The target was a pyridoxamine 5'-phosphate oxidase N-terminal domain-containing protein from the Terrabacteria group.

Target sequence: MPVAKPSASALKRLHEEPNIWLATTRPDGRPHLIPLWFVWRRGRLYLCVESRSIKARNIGVEPRVSLALQDGSKPVICEGLARALTEPWPPEVTRAFHKKYDWGIDPKDEYDQLIEVKPTRWLGW

Starting minibinder: GVSEEDVKEQVKRFLRAVRKVLAAMEKQFDKFEAVVLKSGSPKAIKKAFKYFKKMMPEYGFKLKEIAHDLAEFLFEEE

The two are predicted to dock like this:
Amino acid sequence: MPVAKPSASALKRLHEEPNIWLATTRPDGRPHLIPLWFVWRRGRLYLCVESRSIKARNIGVEPRVSLALQDGSKPVICEGLARALTEPWPPEVTRAFHKKYDWGIDPKDEYDQLIEVKPTRWLGW
Amino acid sequence: GVSEEDVKEQVKRFLRAVRKVLAAMEKQFDKFEAVVLKSGSPKAIKKAFKYFKKMMPEYGFKLKEIAHDLAEFLFEEE
């Protein structure tokens, strides 16, 4: 099923901007919101997180997430479904992290969980 | 609270993650130094410095993320 696509300017920012804010839901319903590194690849967002972190635990219970790029005067907002990928991690994603941050991700590292977000809706104005 | 064993393990993971960032920073120093030492022109040095200046804040951001994750682990409880 096709998802709504980001605008051309949003797509450029998704490729170039280093941080995205991730909103998850705690088990008690309280929101959790923090910024992190991400890559955008083939219509999906990828986050490499520590499996013991609050954000990773929240996603394990409630996969609906929201994400936003910085700069509220030009909002790019994604609603999506998050899931942890099993090994082996897709090489194209690990190469994208290396290209964007000169940084290798590896399931044997302490940041051992690769989250894929499938966008379901894009907001912006 | 968290148990003593859980705290020790999480701190060990934190320290290893920090070391990875320090290694990445050193790699950026090495890249810049290589341009200077291998008779880089002023133009080549300026370009290498712009890349170095672009990357170092990103590793600073990553250190803050790593520290925040540990802080959440230690202090999220009631």

All structures and binding effects were computed rather than measured, and may be mistaken.

## Trial 1: positions 20, 66 and 69

With Lys20Arg, Ile66Met and Asp69Arg, the binder was predicted to hold the target far less firmly than the starting design, which remained the baseline. In binder helix 1, Lys20 had formed a salt bridge with target Asp109. In helix 2, Ile66 had rested against target Tyr111, and Asp69 had paired with target Lys55. The variant could not be placed reliably, so its contacts were unknown, though reversing the charge beside that lysine plausibly turned attraction into repulsion.

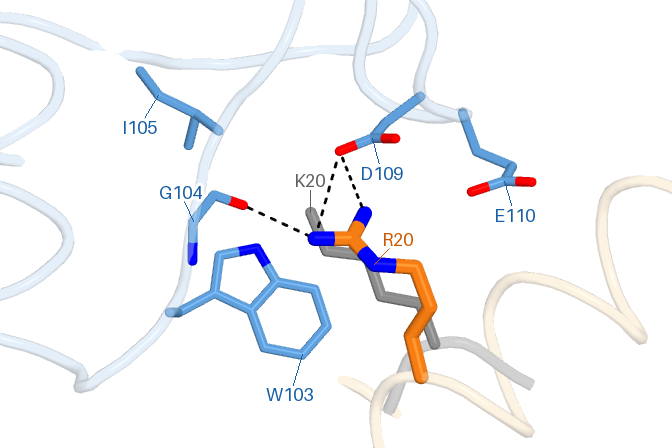
Lys20Arg near target Trp103, Gly104 and Asp109, with the old side chain gray, the new one orange and target residues blue. These views use one predicted model apiece and draw its polar contacts as dashes; the text counts only contacts that most of the models share.

## Trial 2: positions 9, 57 and 73

With Glu9Asp, Pro57Gly and Phe73Tyr in place, predicted binding was stronger than for the baseline. Glu9, in binder helix 1, had only grazed target Arg52, whereas the shorter aspartate formed a salt bridge with it. Positions 57 and 73 in helix 2 made no lasting target contact before or after, and binder Glu58 stopped packing against target Trp37. The new charge pair offered the most visible explanation, although it was not tested alone. All three mutations were carried forward.

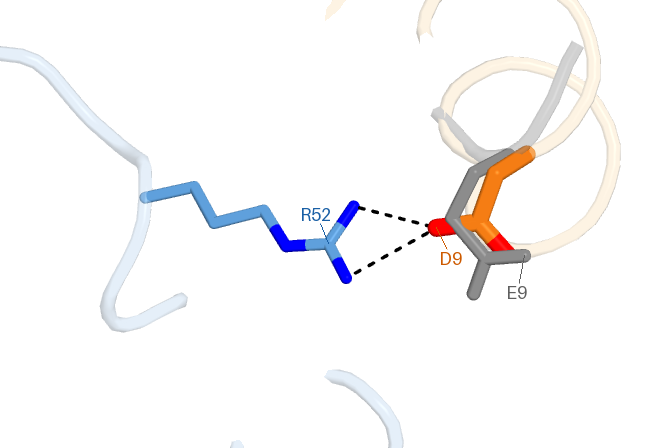
Glu9Asp beside target Arg52.

## Trial 3: positions 20, 54 and 62

Against the target, the Lys20Arg, Lys54Leu and Lys62Leu variant was predicted to perform worse than the new baseline. Binder Arg20 kept the salt bridge to target Asp109 but lost lysine's packing against Trp103 and its hydrogen bond to the Gly104 backbone. Preserving charge thus did not preserve every interaction. Leu54 gave up a faint contact with target Lys100, while Leu62 still lay against target Trp37 and Trp103. The mutations were dropped.

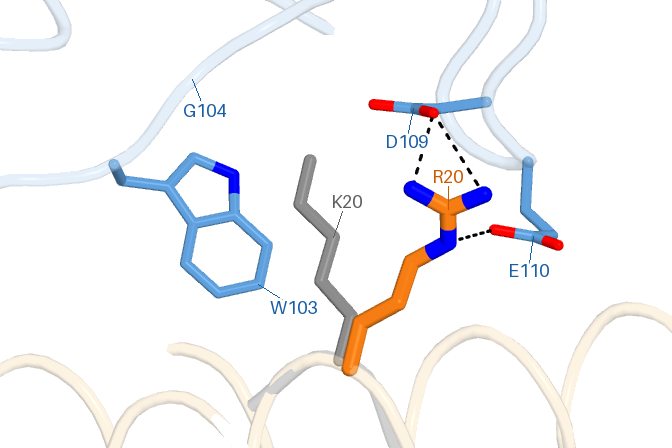
Lys20Arg with target Trp103, Gly104, Asp109 and Glu110.

## Trial 4: positions 10 and 24

In terms of predicted binding, Gln10Asn and Ala24Leu made the binder far inferior to the baseline, and neither was kept. Gln10 had hydrogen-bonded to target Arg52; asparagine, one carbon shorter, merely touched it. The salt bridge from binder Asp9 to that arginine also disappeared. Leu24 met target Trp103 as alanine had. Either the shorter reach or the added bulk could have unsettled helix 1.

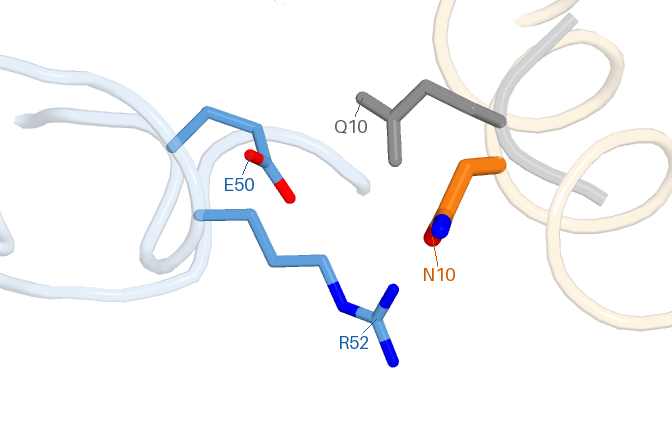
Gln10Asn beside target Glu50 and Arg52.

## Trial 5: positions 55, 58 and 78

With Met55Lys, Glu58Leu and Glu78Asp, the modelled binder held the target about as firmly as the baseline did. Position 55 shifted its packing from target Tyr101 to Asp102, Leu58 retained glutamate's contacts with target Pro18 and Tyr101, and terminal position 78 stayed out of the interface. Binder Lys20 and Lys62 both came away from target Trp103, while Lys20 gained a salt bridge to target Glu110. Gains and losses may have cancelled, and the baseline stood.

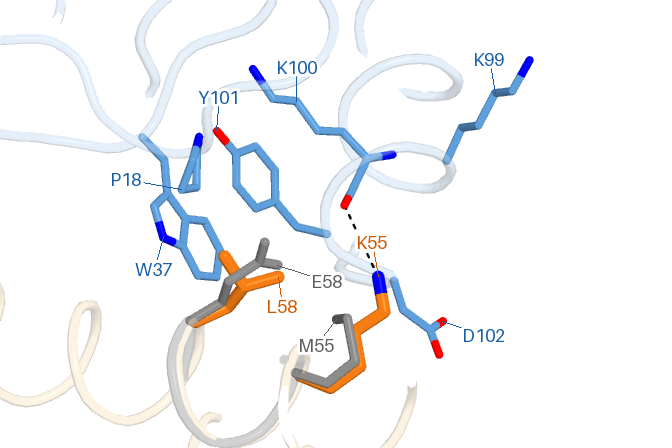
Glu58Leu and Met55Lys near target Pro18, Trp37, Tyr101 and Asp102.

## Trial 6: positions 34, 51 and 58

With Ala34Ser, Tyr51Arg and Glu58Asn in place, computed binding was about the same as for the baseline, which was retained. Binder position 34 had no stable contact, and position 51 only brushed target Asp102 with either side chain. Asn58 left target Pro18 but stayed against Tyr101 and gained a backbone hydrogen bond with Trp37. This suggested that position 58 did not need a negative charge.

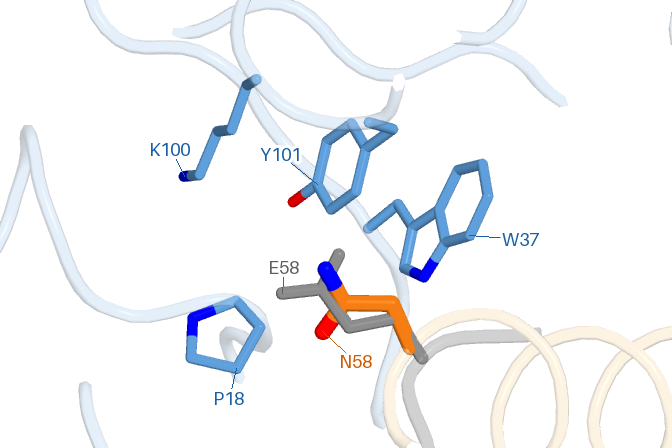
Glu58Asn among target Pro18, Trp37, Lys100 and Tyr101.

## Trial 7: positions 55, 62 and 66

The Met55Ala, Lys62Ala and Ile66Tyr variant was predicted to perform far worse against the target than the baseline, and was discarded. The original helix 2 residues had all leaned on target aromatic rings: Met55 on Tyr101, Lys62 on Trp37 and Trp103, and Ile66 on Tyr111. No dependable bound arrangement emerged. The alanines may have removed useful packing, and the tyrosine may have crowded its site.

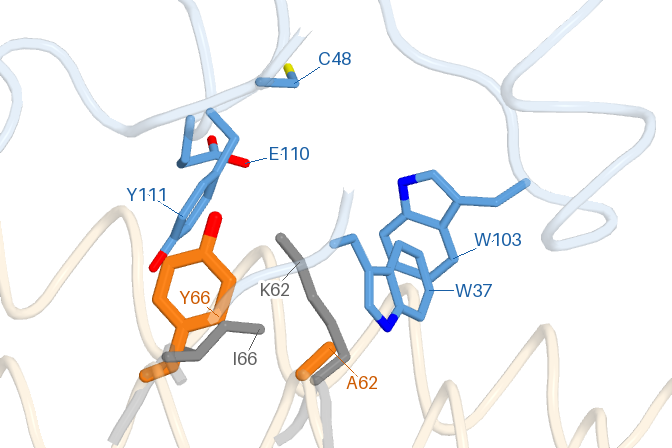
Lys62Ala and Ile66Tyr, laid onto the baseline's pose, near target Trp37, Trp103 and Tyr111.

## Trial 8: positions 59 and 78

For binding the target, Tyr59Trp and Glu78Trp were expected to make the binder inferior to the baseline. Binder Tyr59 had packed against target Trp37 and Trp103 while hydrogen-bonding to the target backbone at Tyr101 and Asp102. Tryptophan preserved the packing but lost the bond to Asp102, and binder Lys20 let go of target Trp103 and Gly104. Trp78 found no steady partner. Tyrosine's smaller ring and hydroxyl probably suited the site better, and neither mutation was kept.

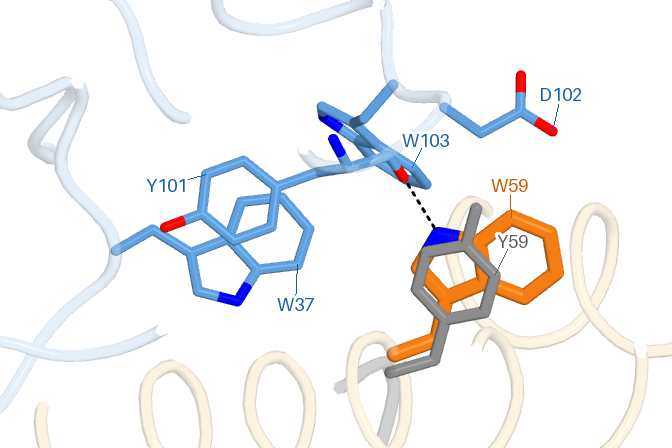
Tyr59Trp with target Trp37, Tyr101, Asp102 and Trp103.

## Trial 9: positions 21 and 58

With Val21Ala and Glu58Leu, the binder was predicted to hold the target more firmly than the baseline did. Ala21 still touched target Trp103, Leu58 presented a nonpolar side chain to target Pro18 and Tyr101, and binder Lys62 gained packing against target Tyr111. Glu58Leu had brought no net gain in trial 5, so either its companions there masked a benefit or the smaller Ala21 helped the helices settle here. Both mutations joined the baseline.

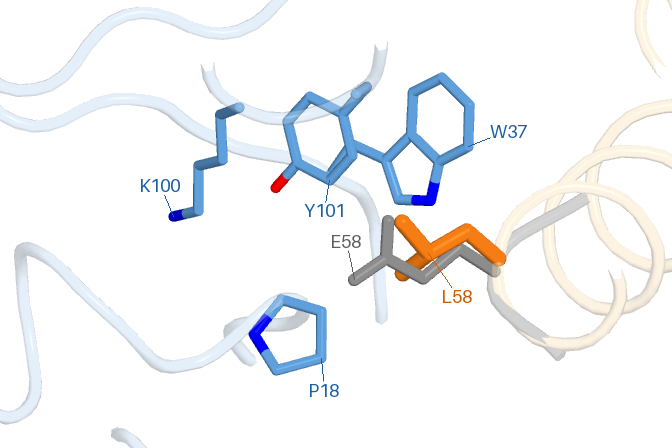
Glu58Leu among target Pro18, Trp37, Lys100 and Tyr101.

## Trial 10: positions 17, 58 and 72

With Ala17Met, Leu58Met and Glu72Val in place, modelled binding was weaker than for the updated baseline. Met17 reached beyond target Tyr111 to Trp103, Asp109 and Glu110, and Met58 kept leucine's partners. However, Val72 lost glutamate's hydrogen bond to target His32 and its packing against His32 and Ile54. Binder Asp9 and Arg13 also lost their salt bridges to target Arg52 and Glu50, respectively. The added contacts apparently could not repay these losses, and the set was dropped.

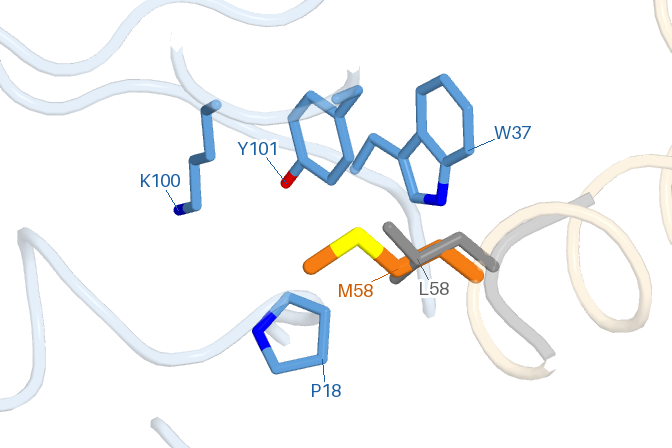
Leu58Met near target Pro18, Trp37, Lys100 and Tyr101.

## Trial 11: positions 17, 62 and 76

Against the target, the Ala17Gln, Lys62Phe and Glu76Asn variant was computed to perform far worse than the baseline, and was set aside. Gln17 touched target Tyr111 as alanine had, while Phe62 kept target Trp37 and Trp103 but lost Tyr111. Glu76, in the binder's terminal loop, had paired with target Arg26 and Arg30 and rested on Ile54. Neutral asparagine did none of this, which likely contributed to the decline.

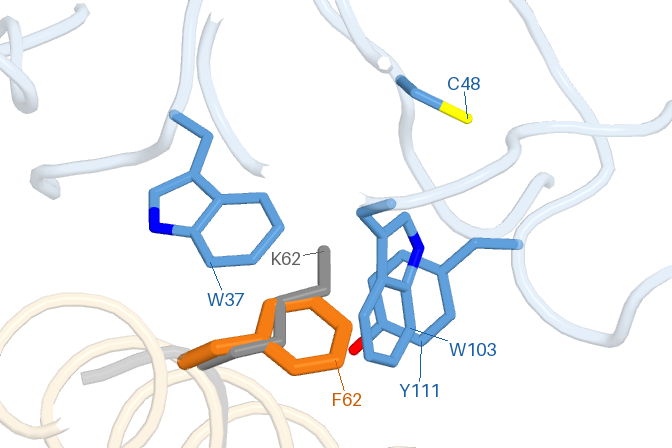
Lys62Phe with target Trp37, Cys48, Trp103 and Tyr111.

## Trial 12: positions 13 and 65

In predicted binding, Arg13Asn and Glu65Lys left the binder far inferior to the baseline. Binder Arg13 had formed salt bridges with target Glu50 and Asp112 and a hydrogen bond to the Glu110 backbone. Asparagine, short and uncharged, only lay against Glu110. Binder Glu65 had made glancing contacts, and its replacement put a positive charge near target Lys55. Lost attraction and added repulsion could both have mattered, and neither mutation was retained.

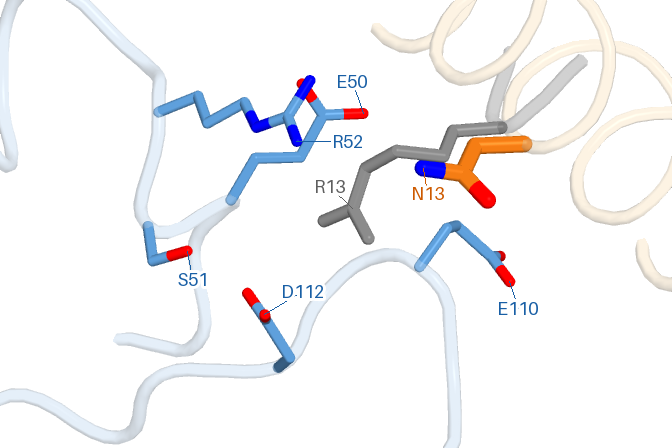
Arg13Asn near target Glu50, Arg52, Glu110 and Asp112.

## Trial 13: positions 10 and 28

With Gln10Trp and Gln28Asn, the binder was expected to hold the target much less firmly, so the baseline stayed. Trp10 lay against target Glu50 and Arg52 without glutamine's hydrogen bond to the arginine. Asn28 scarcely reached target Asp102, to which Gln28 had hydrogen-bonded. Binder Ala17 and Lys62 also left target Tyr111. Together with trial 4, this suggested that both the length and the amide of glutamine were useful on helix 1.

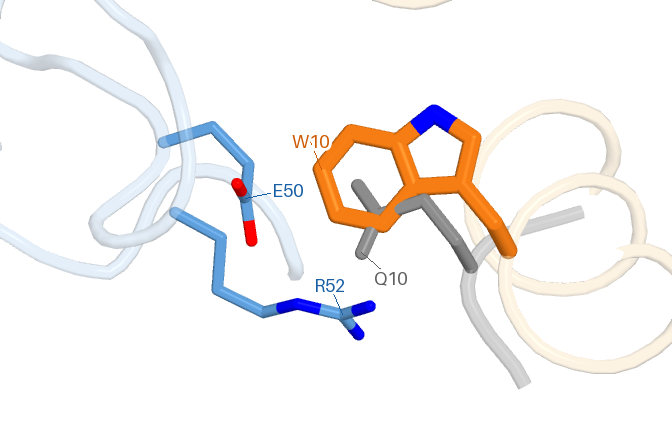
Gln10Trp beside target Glu50 and Arg52.

## Trial 14: positions 16, 31 and 58

With Arg16Glu, Lys31Leu and Leu58Phe in place, predicted binding was weaker than for the baseline. Glu16 replaced a salt bridge to target Glu110 with a meeting of like charges, and Leu31 gave up the salt bridge to target Asp102. Phe58 added packing against target Trp37, but any benefit seemed outweighed by the poorer charge match with the target's acidic loop residues. The mutations were not carried forward.

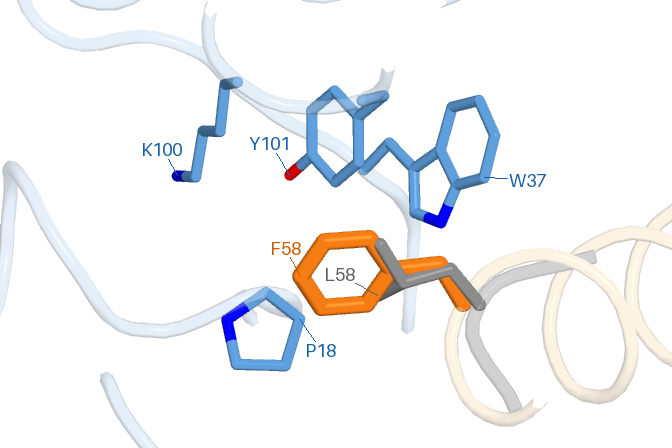
Leu58Phe among target Pro18, Trp37, Lys100 and Tyr101.

## Trial 15: positions 62 and 76

The Lys62Met and Glu76Asp variant was predicted to perform worse against the target than the baseline, and was dropped. Met62 stayed against target Trp37 and Trp103 but lost Tyr111, as phenylalanine had. Asp76 retained target Arg26 and Ile54 but no longer paired with Arg30, probably because it was shorter than glutamate. Binder Lys20 also slipped off target Trp103 and Gly104, so the cost could not be assigned to one site.

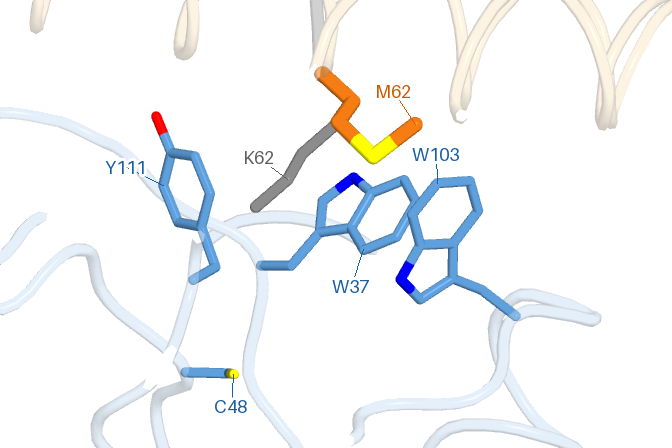
Lys62Met with target Trp37, Cys48, Trp103 and Tyr111.

## Trial 16: positions 16 and 69

In terms of computed binding, Arg16Asn and Asp69Ala made the binder inferior to the baseline, and neither was kept. Asn16 exchanged the salt bridge to target Glu110 for a hydrogen bond. Ala69 lost aspartate's salt bridge to target Lys55 and its hydrogen bond to Tyr111. Binder Arg13, though unchanged, also parted from target Glu50 and Asp112, suggesting that these polar contacts supported one another.

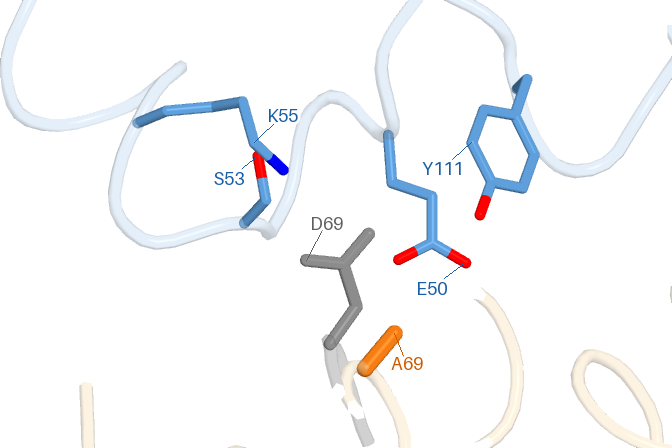
Asp69Ala near target Glu50, Ser53, Lys55 and Tyr111.

## The resulting design and its lessons

The best design came from trial 9 and was predicted to bind more strongly than the start. It carried Glu9Asp, Val21Ala, Pro57Gly, Glu58Leu and Phe73Tyr.

Final sequence: GVSEEDVKDQVKRFLRAVRKALAAMEKQFDKFEAVVLKSGSPKAIKKAFKYFKKMMGLYGFKLKEIAHDLAEYLFEEE

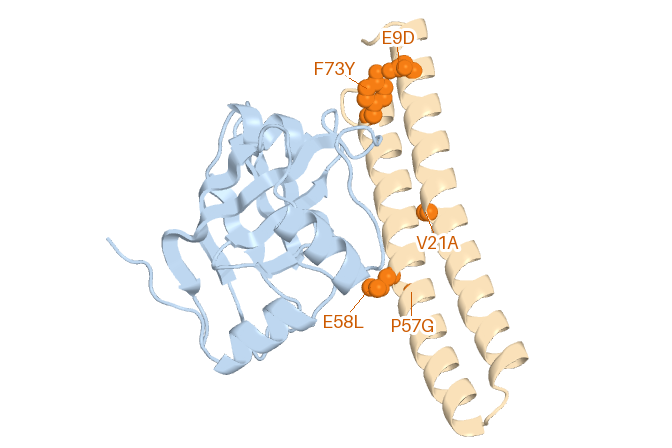
The final complex, with the target pale blue, the binder pale orange and side chains that differ from the start as orange spheres.

Because every trial combined mutations, preferences at single positions remained inferences. On binder helix 1, the predictions favored matching charges and sufficient reach: Asp9 and Gln10 for target Arg52, Arg13 for target Glu50 and Asp112, and Arg16, Lys20, Gln28 and Lys31 for the target's acidic residues Glu110, Asp109 and Asp102. Small alanines at binder positions 17, 21 and 24 suited the rings of target Tyr111 and Trp103.

On helix 2, the favored design covered the target's aromatic surface with Met55, Leu58, Tyr59, the never-varied Phe61, the long side chain of Lys62, and Ile66. Farther along, the predictions favored acids: Asp69 for target Lys55, Glu72 for target His32, and Glu76 for target Arg26 and Arg30. They argued against removing or reversing the paired charges, shortening binder Gln10, Gln28 or Glu76, enlarging the interface alanines or Tyr59, and replacing Lys62 with a nonpolar residue.